Designing a minibinder against a Nostoc HNH endonuclease

The target was an HNH endonuclease from Nostoc, or possibly one domain of it.

Target sequence: MTKVFILDANQEPLYPVRISHARLLLSQGKATVFQRYPFTIILKESLSNLKLEQLGFKIHPSIKIIRNS

The binder was a 77-residue protein that met the target with two helices and their adjoining loops.

Starting sequence: NNEEEEFSAAELRELIAEITRRFERFKANNAAIMARAAEDDNPSPEEFSAVVSILEMHMLYKMLIRIAKEQLAEAEQ

Here is the predicted structure of the unmutated complex.
Amino acid sequence: MTKVFILDANQEPLYPVRISHARLLLSQGKATVFQRYPFTIILKESLSNLKLEQLGFKIHPSIKIIRNS
Amino acid sequence: NNEEEEFSAAELRELIAEITRRFERFKANNAAIMARAAEDDNPSPEEFSAVVSILEMHMLYKMLIRIAKEQLAEAEQ
């Protein structure tokens, strides 16, 4: 059974999934096709201030981790 | 003092170690869900939602570690 490879936004490998998951990611706009052979999708970068705050971090506009004030 | 919010090199080393420990636990805790996603052709909405969250959080951990390591390299110059 063919797996679909997934890259993060920096083109590093993530977890492979079956075609049904890949189709859902593409249809919801969370990924785009990276290459066809082997079939590979690349995820769009997704930053969430809510997720960052849950982990306890802030990122300054200069792309640096800073202390919570 | 404009630099009060930045971490020192020593603090960045500790931060990288802590984020890395959290990342390894995160990967271990979600390994079964992702293994199922590699085999499942008919995900439920709940399974798909979990997979999306895991992928996004995985990318977030990698980004935090990368940024912290870049900051450390600058602090040690």

The site on the target included a loop bearing Asp8, Leu14, Tyr15 and Arg18, helical surfaces around His21 and Lys51, and strands presenting Phe57 and Ile65. All structures and binding outcomes described here were computed, and none came from an assay. At each step, a script made mutations in the best design so far, called the reference, and they were kept only if the variant was predicted to do better.

1. A38W+L60A appeared highly detrimental to predicted binding. Binder Ala38 had grazed target Lys3 and Pro16 through Arg18, while binder Leu60 had rested against target Lys51, Leu52 and Leu55. The variant could not be placed reliably. Crowding by the bulky tryptophan and loss of leucine packing were both possible causes.

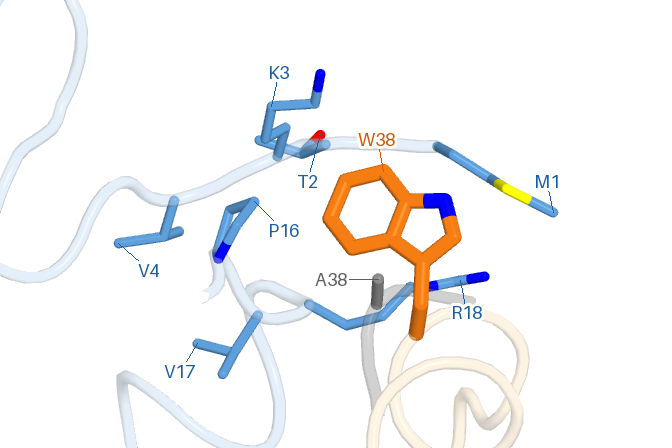
A38W beside target Lys3, Pro16 and Arg18, with the old side chain gray, the new one orange and target residues blue. Only one of the repeated predictions is pictured each time, with dashes for its possible hydrogen bonds; only those that persist from model to model count as bonds in the text.

2. M34I+Y61M+Q71W left the binder's modelled hold much looser than that of the reference. Binder Met34 and Tyr61 had touched target Tyr15 and Leu55, respectively, and binder Gln71 had hydrogen-bonded to the backbone of target Ile65. Tryptophan may have been unable to replace that amide, but without a dependable structure the cause stayed open.

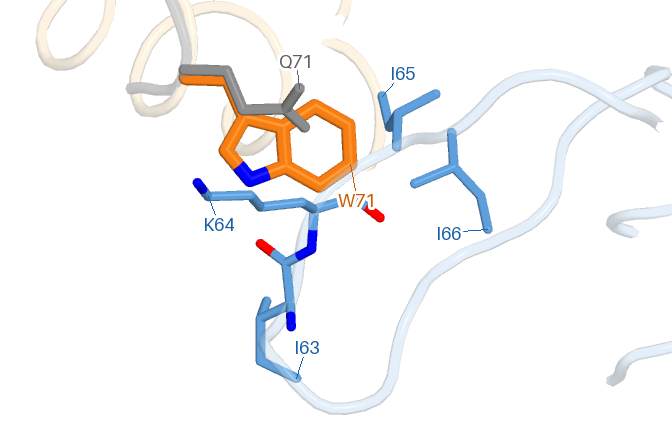
Q71W near target Ile63 through Ile66, with the variant laid onto the earlier pose.

3. The thing to know about E5I+E39Y+M59G was that it greatly weakened the predicted interaction. Binder Glu5 had lain along target Ile66 and Arg67, and binder Glu39 had only brushed target Arg18. Binder Met59, in the second helix, had contacted target Asp8, Leu14 and Leu43. No clear binding mode emerged, perhaps because glycine removes packing and destabilizes helices.

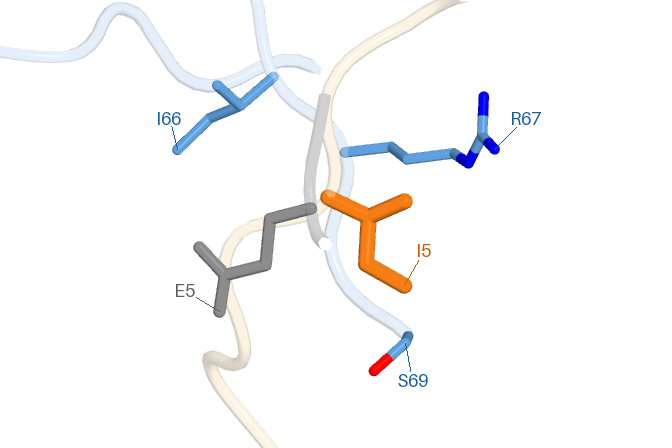
E5I beside target Ile66, Arg67 and Ser69.

4. The binder bearing K27H+A38W was predicted to stick far worse than the reference. Binder Lys27, in the first helix, had scarcely reached target Tyr15, and the new contacts were unresolved. A second setback involving Trp38 suggested limited room beside target Pro16 through Arg18.

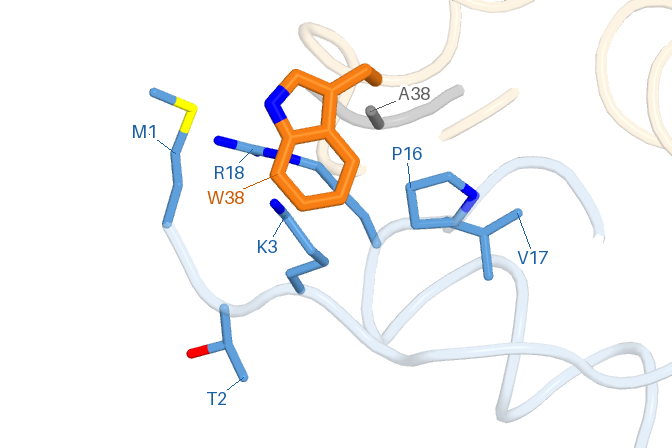
A38W among target Met1 through Lys3 and Pro16 through Arg18.

5. As a variant of the reference, I54V+L60A+K62Q was a much stronger predicted binder, and it became the new reference. In the second helix, Val54 remained marginal to target Tyr15, while Ala60 kept target Lys51 and Leu52 but released Leu55. Binder Gln62 replaced salt bridges to target Asp8 and Glu12 with a hydrogen bond to Asp8. Elsewhere, binder Glu4 reached target His60. Smaller side chains may have let the helix settle better, though no single mutation could be credited. Ala60 was evidently tolerated here, further implicating Trp38 in step 1.

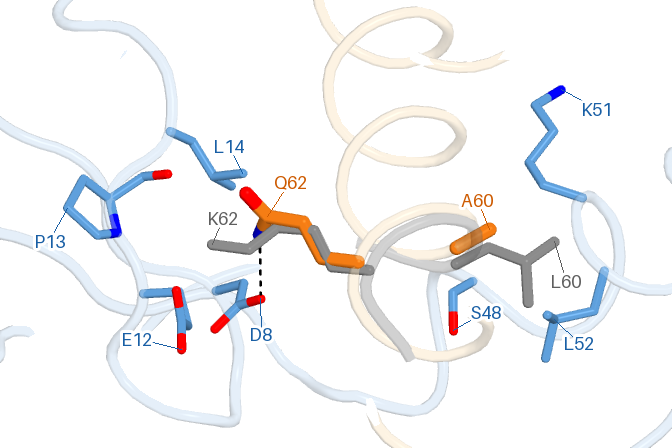
L60A and K62Q with target Asp8, Glu12, Lys51 and Leu52.

6. E4P+D41A appeared very damaging to computed binding. In the binder's loops, Pro4 lost the hydrogen bond and packing with target His60. Binder Ala41 kept a backbone hydrogen bond to target Ser20 but gave up the salt bridge to Arg18, which requires an acidic side chain. Either loss could have mattered.

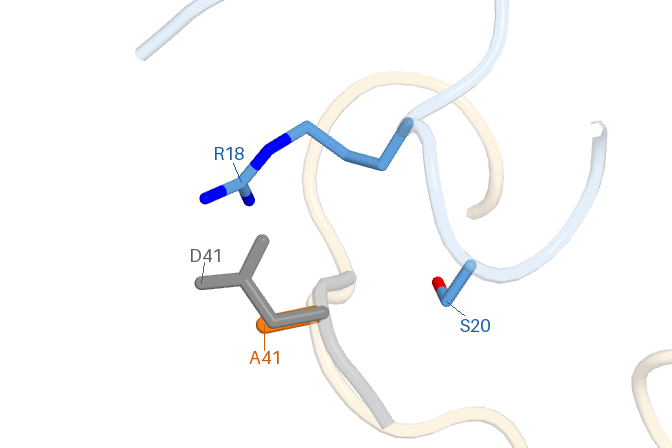
D41A next to target Arg18 and Ser20.

7. I19V+F48R left the predicted grip looser than that of the reference. The shorter binder Val19 no longer reached target Phe57. Binder Phe48 had covered target Leu24, Leu25 and Gln28, whereas arginine retained only Leu24. A charged side chain probably suited this largely nonpolar patch poorly.

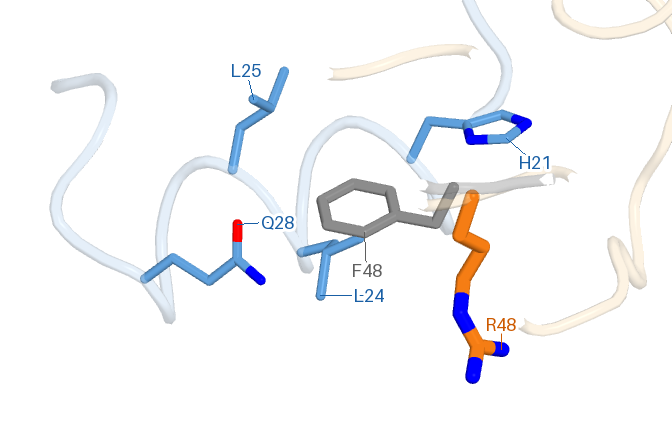
F48R facing target His21, Leu24, Leu25 and Gln28.

8. L15P+R22K+R66K weakened the modelled interaction. Binder Pro15 lost target Phe57, and proline may also have distorted the first helix. Binder Lys22 shed already faint contacts, binder Lys66 drew back from target Asn10, and binder Glu4 let go of target His60.

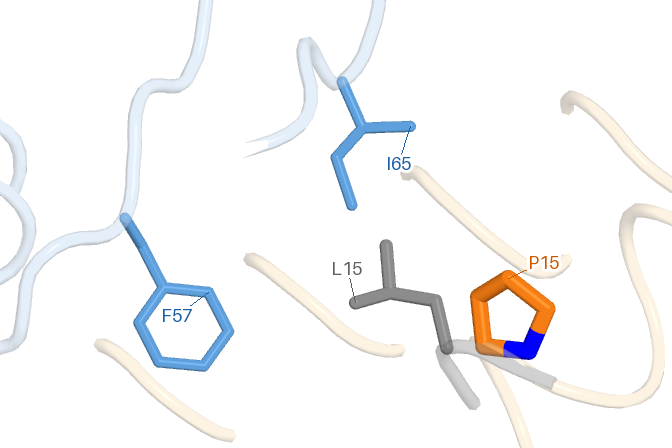
L15P opposite target Phe57 and Ile65.

9. The binder bearing H58I+L64H+I67Y was expected to stick far worse than the reference. Binder His58 had leaned on target Leu14 and Tyr15, while binder Leu64 and Ile67 had covered a hydrophobic surface including target Leu52, Phe57, Ile59 and Ile65. Polar rings plausibly fitted badly there, although the variant gave no reliable complex to inspect.

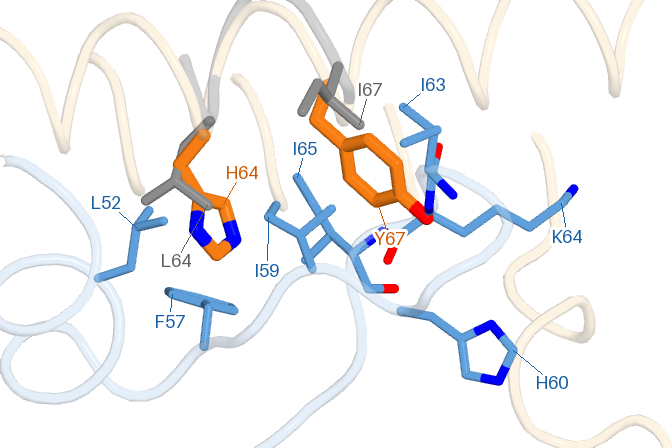
L64H and I67Y near target Leu52, Phe57, Ile59 and Ile65, with the variant laid onto the earlier pose.

10. As a variant of the reference, R66L+I67L was a much weaker binder in the predictions. Binder Leu66 hardly reached target Asn10, and binder Leu67 kept three target isoleucines but lost Lys64. Hydrogen bonds from binder Glu4 and Gln62 to target His60 and Asp8 also vanished, so the cost may have been spread across the interface.

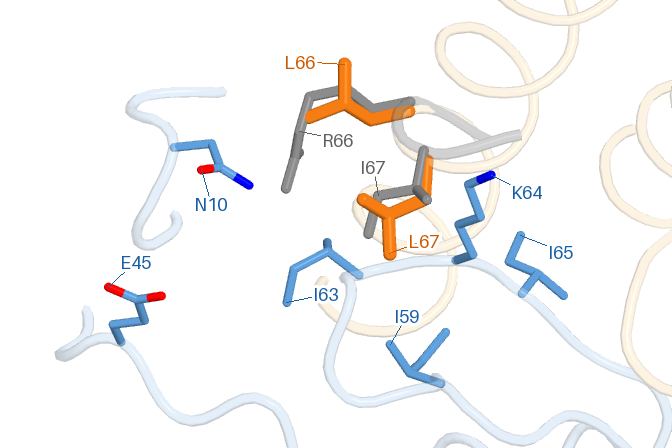
I67L and R66L with target Asn10, Ile59, Ile63, Lys64 and Ile65.

11. M34L+Q62F appeared strongly detrimental to predicted binding. Binder Met34 had sat against target Tyr15, and binder Gln62 had hydrogen-bonded to target Asp8. The variant's placement was uncertain, but phenylalanine cannot make that bond and was probably a poor neighbor for an acidic loop.

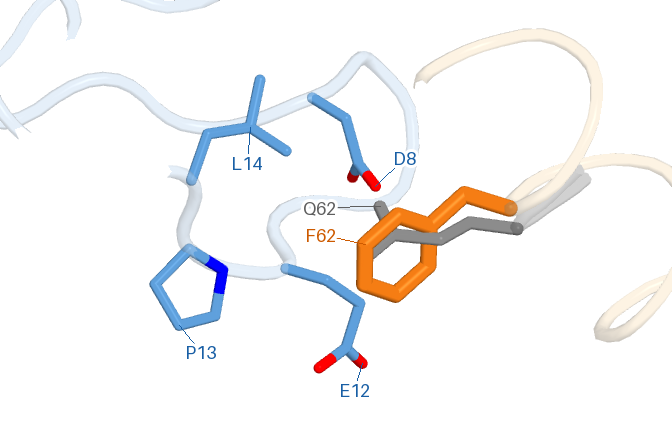
Q62F beside target Asp8, Glu12, Pro13 and Leu14.

12. R22N+A37H+F48M left the computed hold far looser. Binder Arg22 had been peripheral, but binder Ala37 had nestled against target Val17 and His21, with its backbone bonded to that of Arg18. Histidine may have crowded this approach, while methionine removed the ring facing target Leu24 and Leu25. No trustworthy structure was available to test either idea.

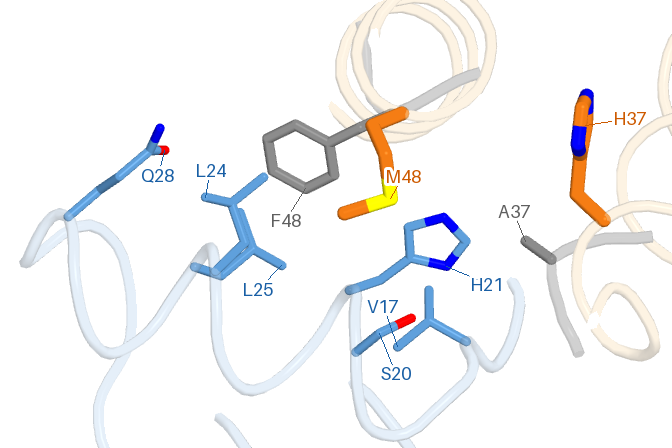
F48M and A37H around target Val17, His21, Leu24 and Leu25.

13. The thing to know about K27H+N29D was that it strengthened the predicted interaction, so both mutations entered the reference. Binder His27 hydrogen-bonded to target Tyr15, which lysine had only skimmed, and binder Phe26 and Val54 closed in on the same residue. Binder position 29 made no lasting target contact before or after. Better enclosure of the tyrosine was the likeliest explanation, and the gain came despite loss of the hydrogen bond to target His60.

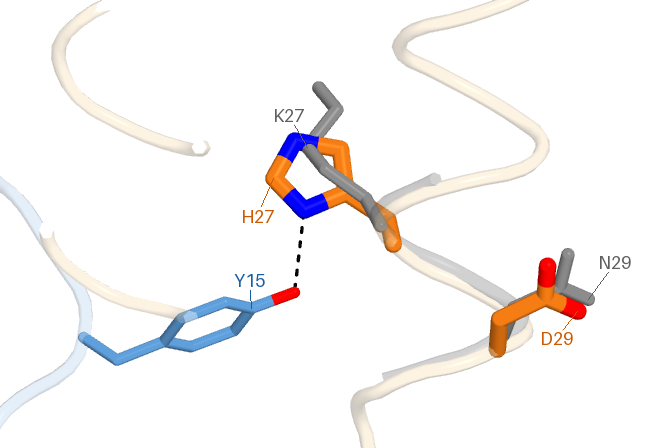
K27H and N29D shown with target Tyr15.

14. The binder bearing E3F+E5K was predicted to stick better than the reference, and replaced it. In the binder's N-terminal loop, position 3 had no persistent target contact as either residue. Binder Glu5 had touched target Arg67, whereas lysine merely grazed target Ile66. The contacts did not explain the improvement.

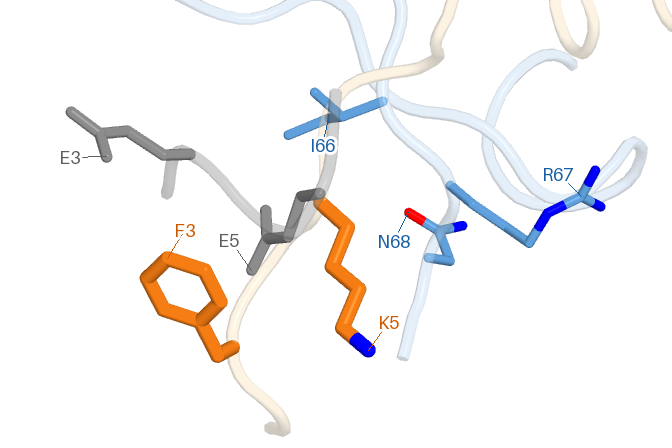
E5K and E3F shown with target Ile66, Arg67 and Asn68.

15. As a variant of the reference, K5I+L55F was a far weaker predicted binder. Binder Ile5 reached target Arg67, and binder Phe55 added target Leu25 and Leu43 to the existing Ile6 and Leu14 contacts. However, binder His58, Met59 and Arg66 lost target Tyr15, Leu47 and Asn10, respectively. The larger ring may have gained its contacts at the expense of the rest of the helix.

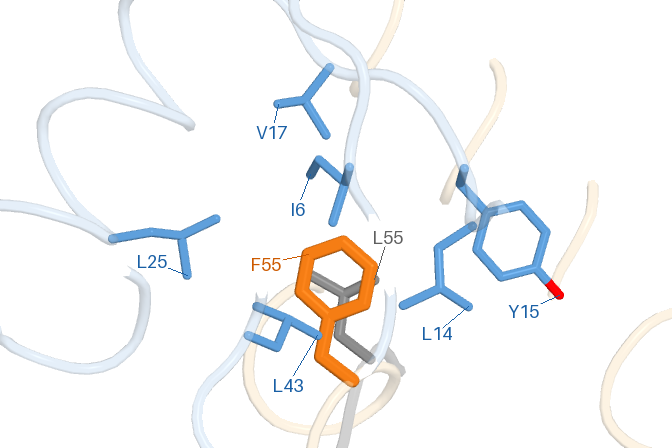
L55F among target Ile6, Leu14, Leu25 and Leu43.

16. A60L+Q62E+I67T appeared very harmful to modelled binding. Binder Glu62 put a negative charge beside target Asp8, where glutamine had made a hydrogen bond. Binder Thr67 lost target Ile59 and Ile63, and binder Leu60 lost target Leu52. Repulsion and reduced hydrophobic coverage probably both contributed.

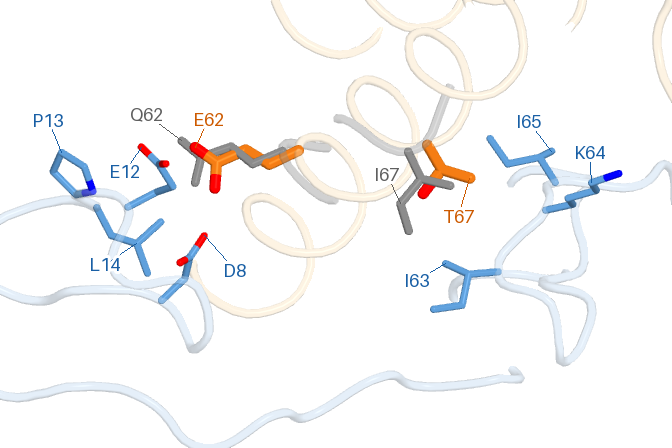
I67T and Q62E with target Asp8, Glu12, Ile63 and Ile65.

17. N2E+M59R+A68L left the expected hold much looser. Binder Asn2 and Ala68 had made little or no target contact, but binder Met59 had been surrounded by target Asp8, Leu43, Glu45, Leu47 and Ser48. Burying a charge beside those leucines may have been costly despite the nearby acids, though the variant's position remained unresolved.

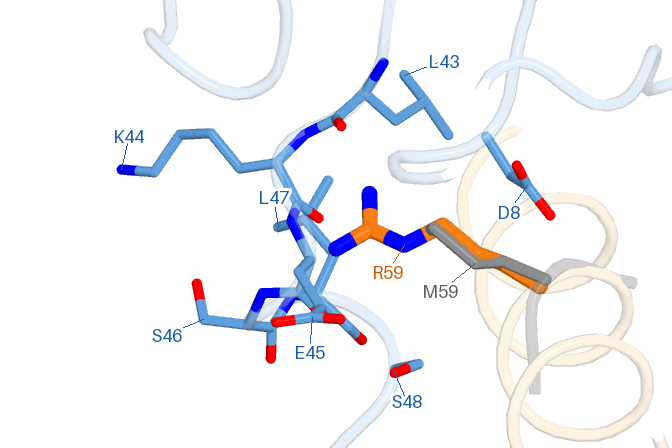
M59R near target Asp8, Leu43, Glu45 and Leu47, with the variant laid onto the earlier pose.

18. A37Y+A38D+M59W sharply weakened the predicted interaction. Binder Tyr37 engaged target Val17 and Arg18, binder Asp38 formed a salt bridge with target Lys3, and binder Trp59 reached across to target Ile6, Tyr15 and Leu25. Yet the whole binder shifted, and its His27 and Asp40 lost hydrogen bonds to target Tyr15 and Ser20. The new contacts apparently failed to compensate for the displacement.

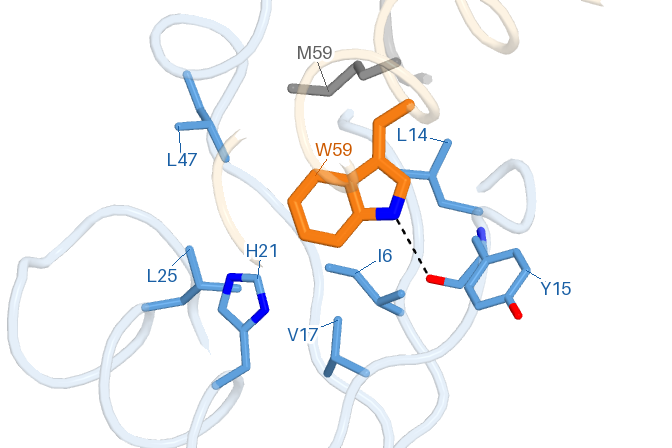
M59W among target Ile6, Leu14, Tyr15, His21 and Leu25.

19. The binder bearing N2H+A37N+E74Y was computed to stick far worse than the reference. Binder positions 2 and 74 contributed little contact before or after. Binder Asn37 lost the backbone bond to target Arg18, while binder Asp40 lost target Ser20 and His21 and binder Asp41 lost its salt bridge. Every larger residue tried at position 37 had accompanied a steep decline, suggesting a tight space, although none was tested alone.

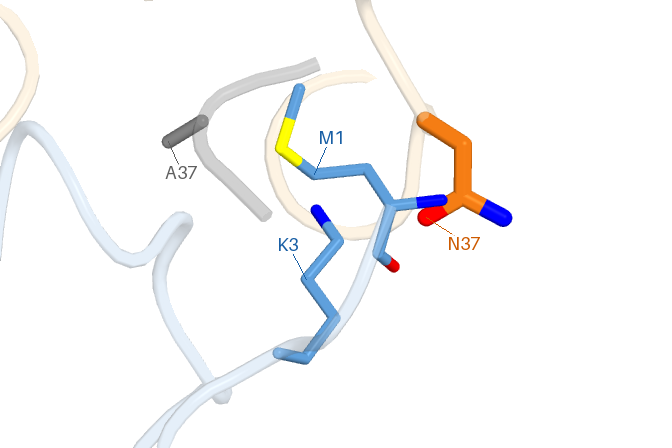
A37N near target Met1 and Lys3, with the old binder laid onto the new pose.

The best design overall came from step 14 and carried E3F+E5K+K27H+N29D+I54V+L60A+K62Q. It was predicted to bind far better than the starting design, and its interface was modelled with confidence.

Final sequence: NNFEKEFSAAELRELIAEITRRFERFHADNAAIMARAAEDDNPSPEEFSAVVSVLEMHMAYQMLIRIAKEQLAEAEQ

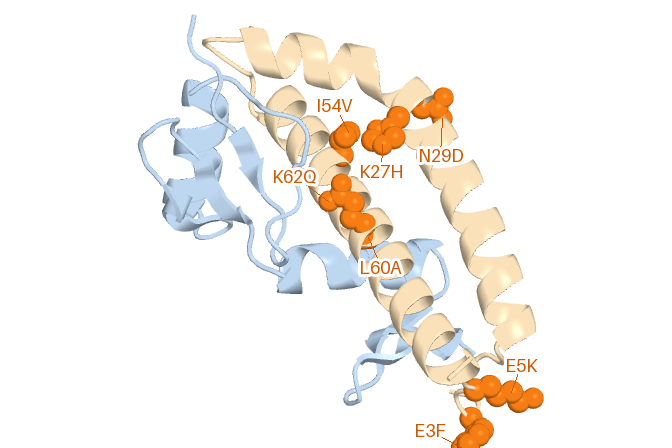
The final complex, with the target pale blue, the binder pale orange and side chains that differ from the start as orange spheres.

The predictions favored a binder whose second helix presented a closely fitted hydrophobic face. Binder Phe48 covered target Leu24 and Leu25, binder Leu55 met target Ile6 and Leu14, and the flexible binder Met59 lay against target Leu43 and Leu47. Aliphatic side chains at binder positions 64 and 67 covered the surface around target Ile65, and those at 15 and 19 in the first helix reached target Phe57. Small residues were preferred at binder positions 37 and 38, and Val54 and Ala60 were favored in combination with Gln62.

Around that face, the predictions favored matched polar partners: binder His27 for target Tyr15, acidic binder Asp41 for target Arg18, and neutral amides at binder positions 62 and 71 for target Asp8 and the Ile65 backbone. They disfavored binders with added bulk at 37, 38 or 55, glycine, arginine or tryptophan at 59, polar replacements at 48, 64 or 67, an acid or aromatic ring at 62, or proline at 15. Because mutations always came in groups, each of these preferences remained an inference.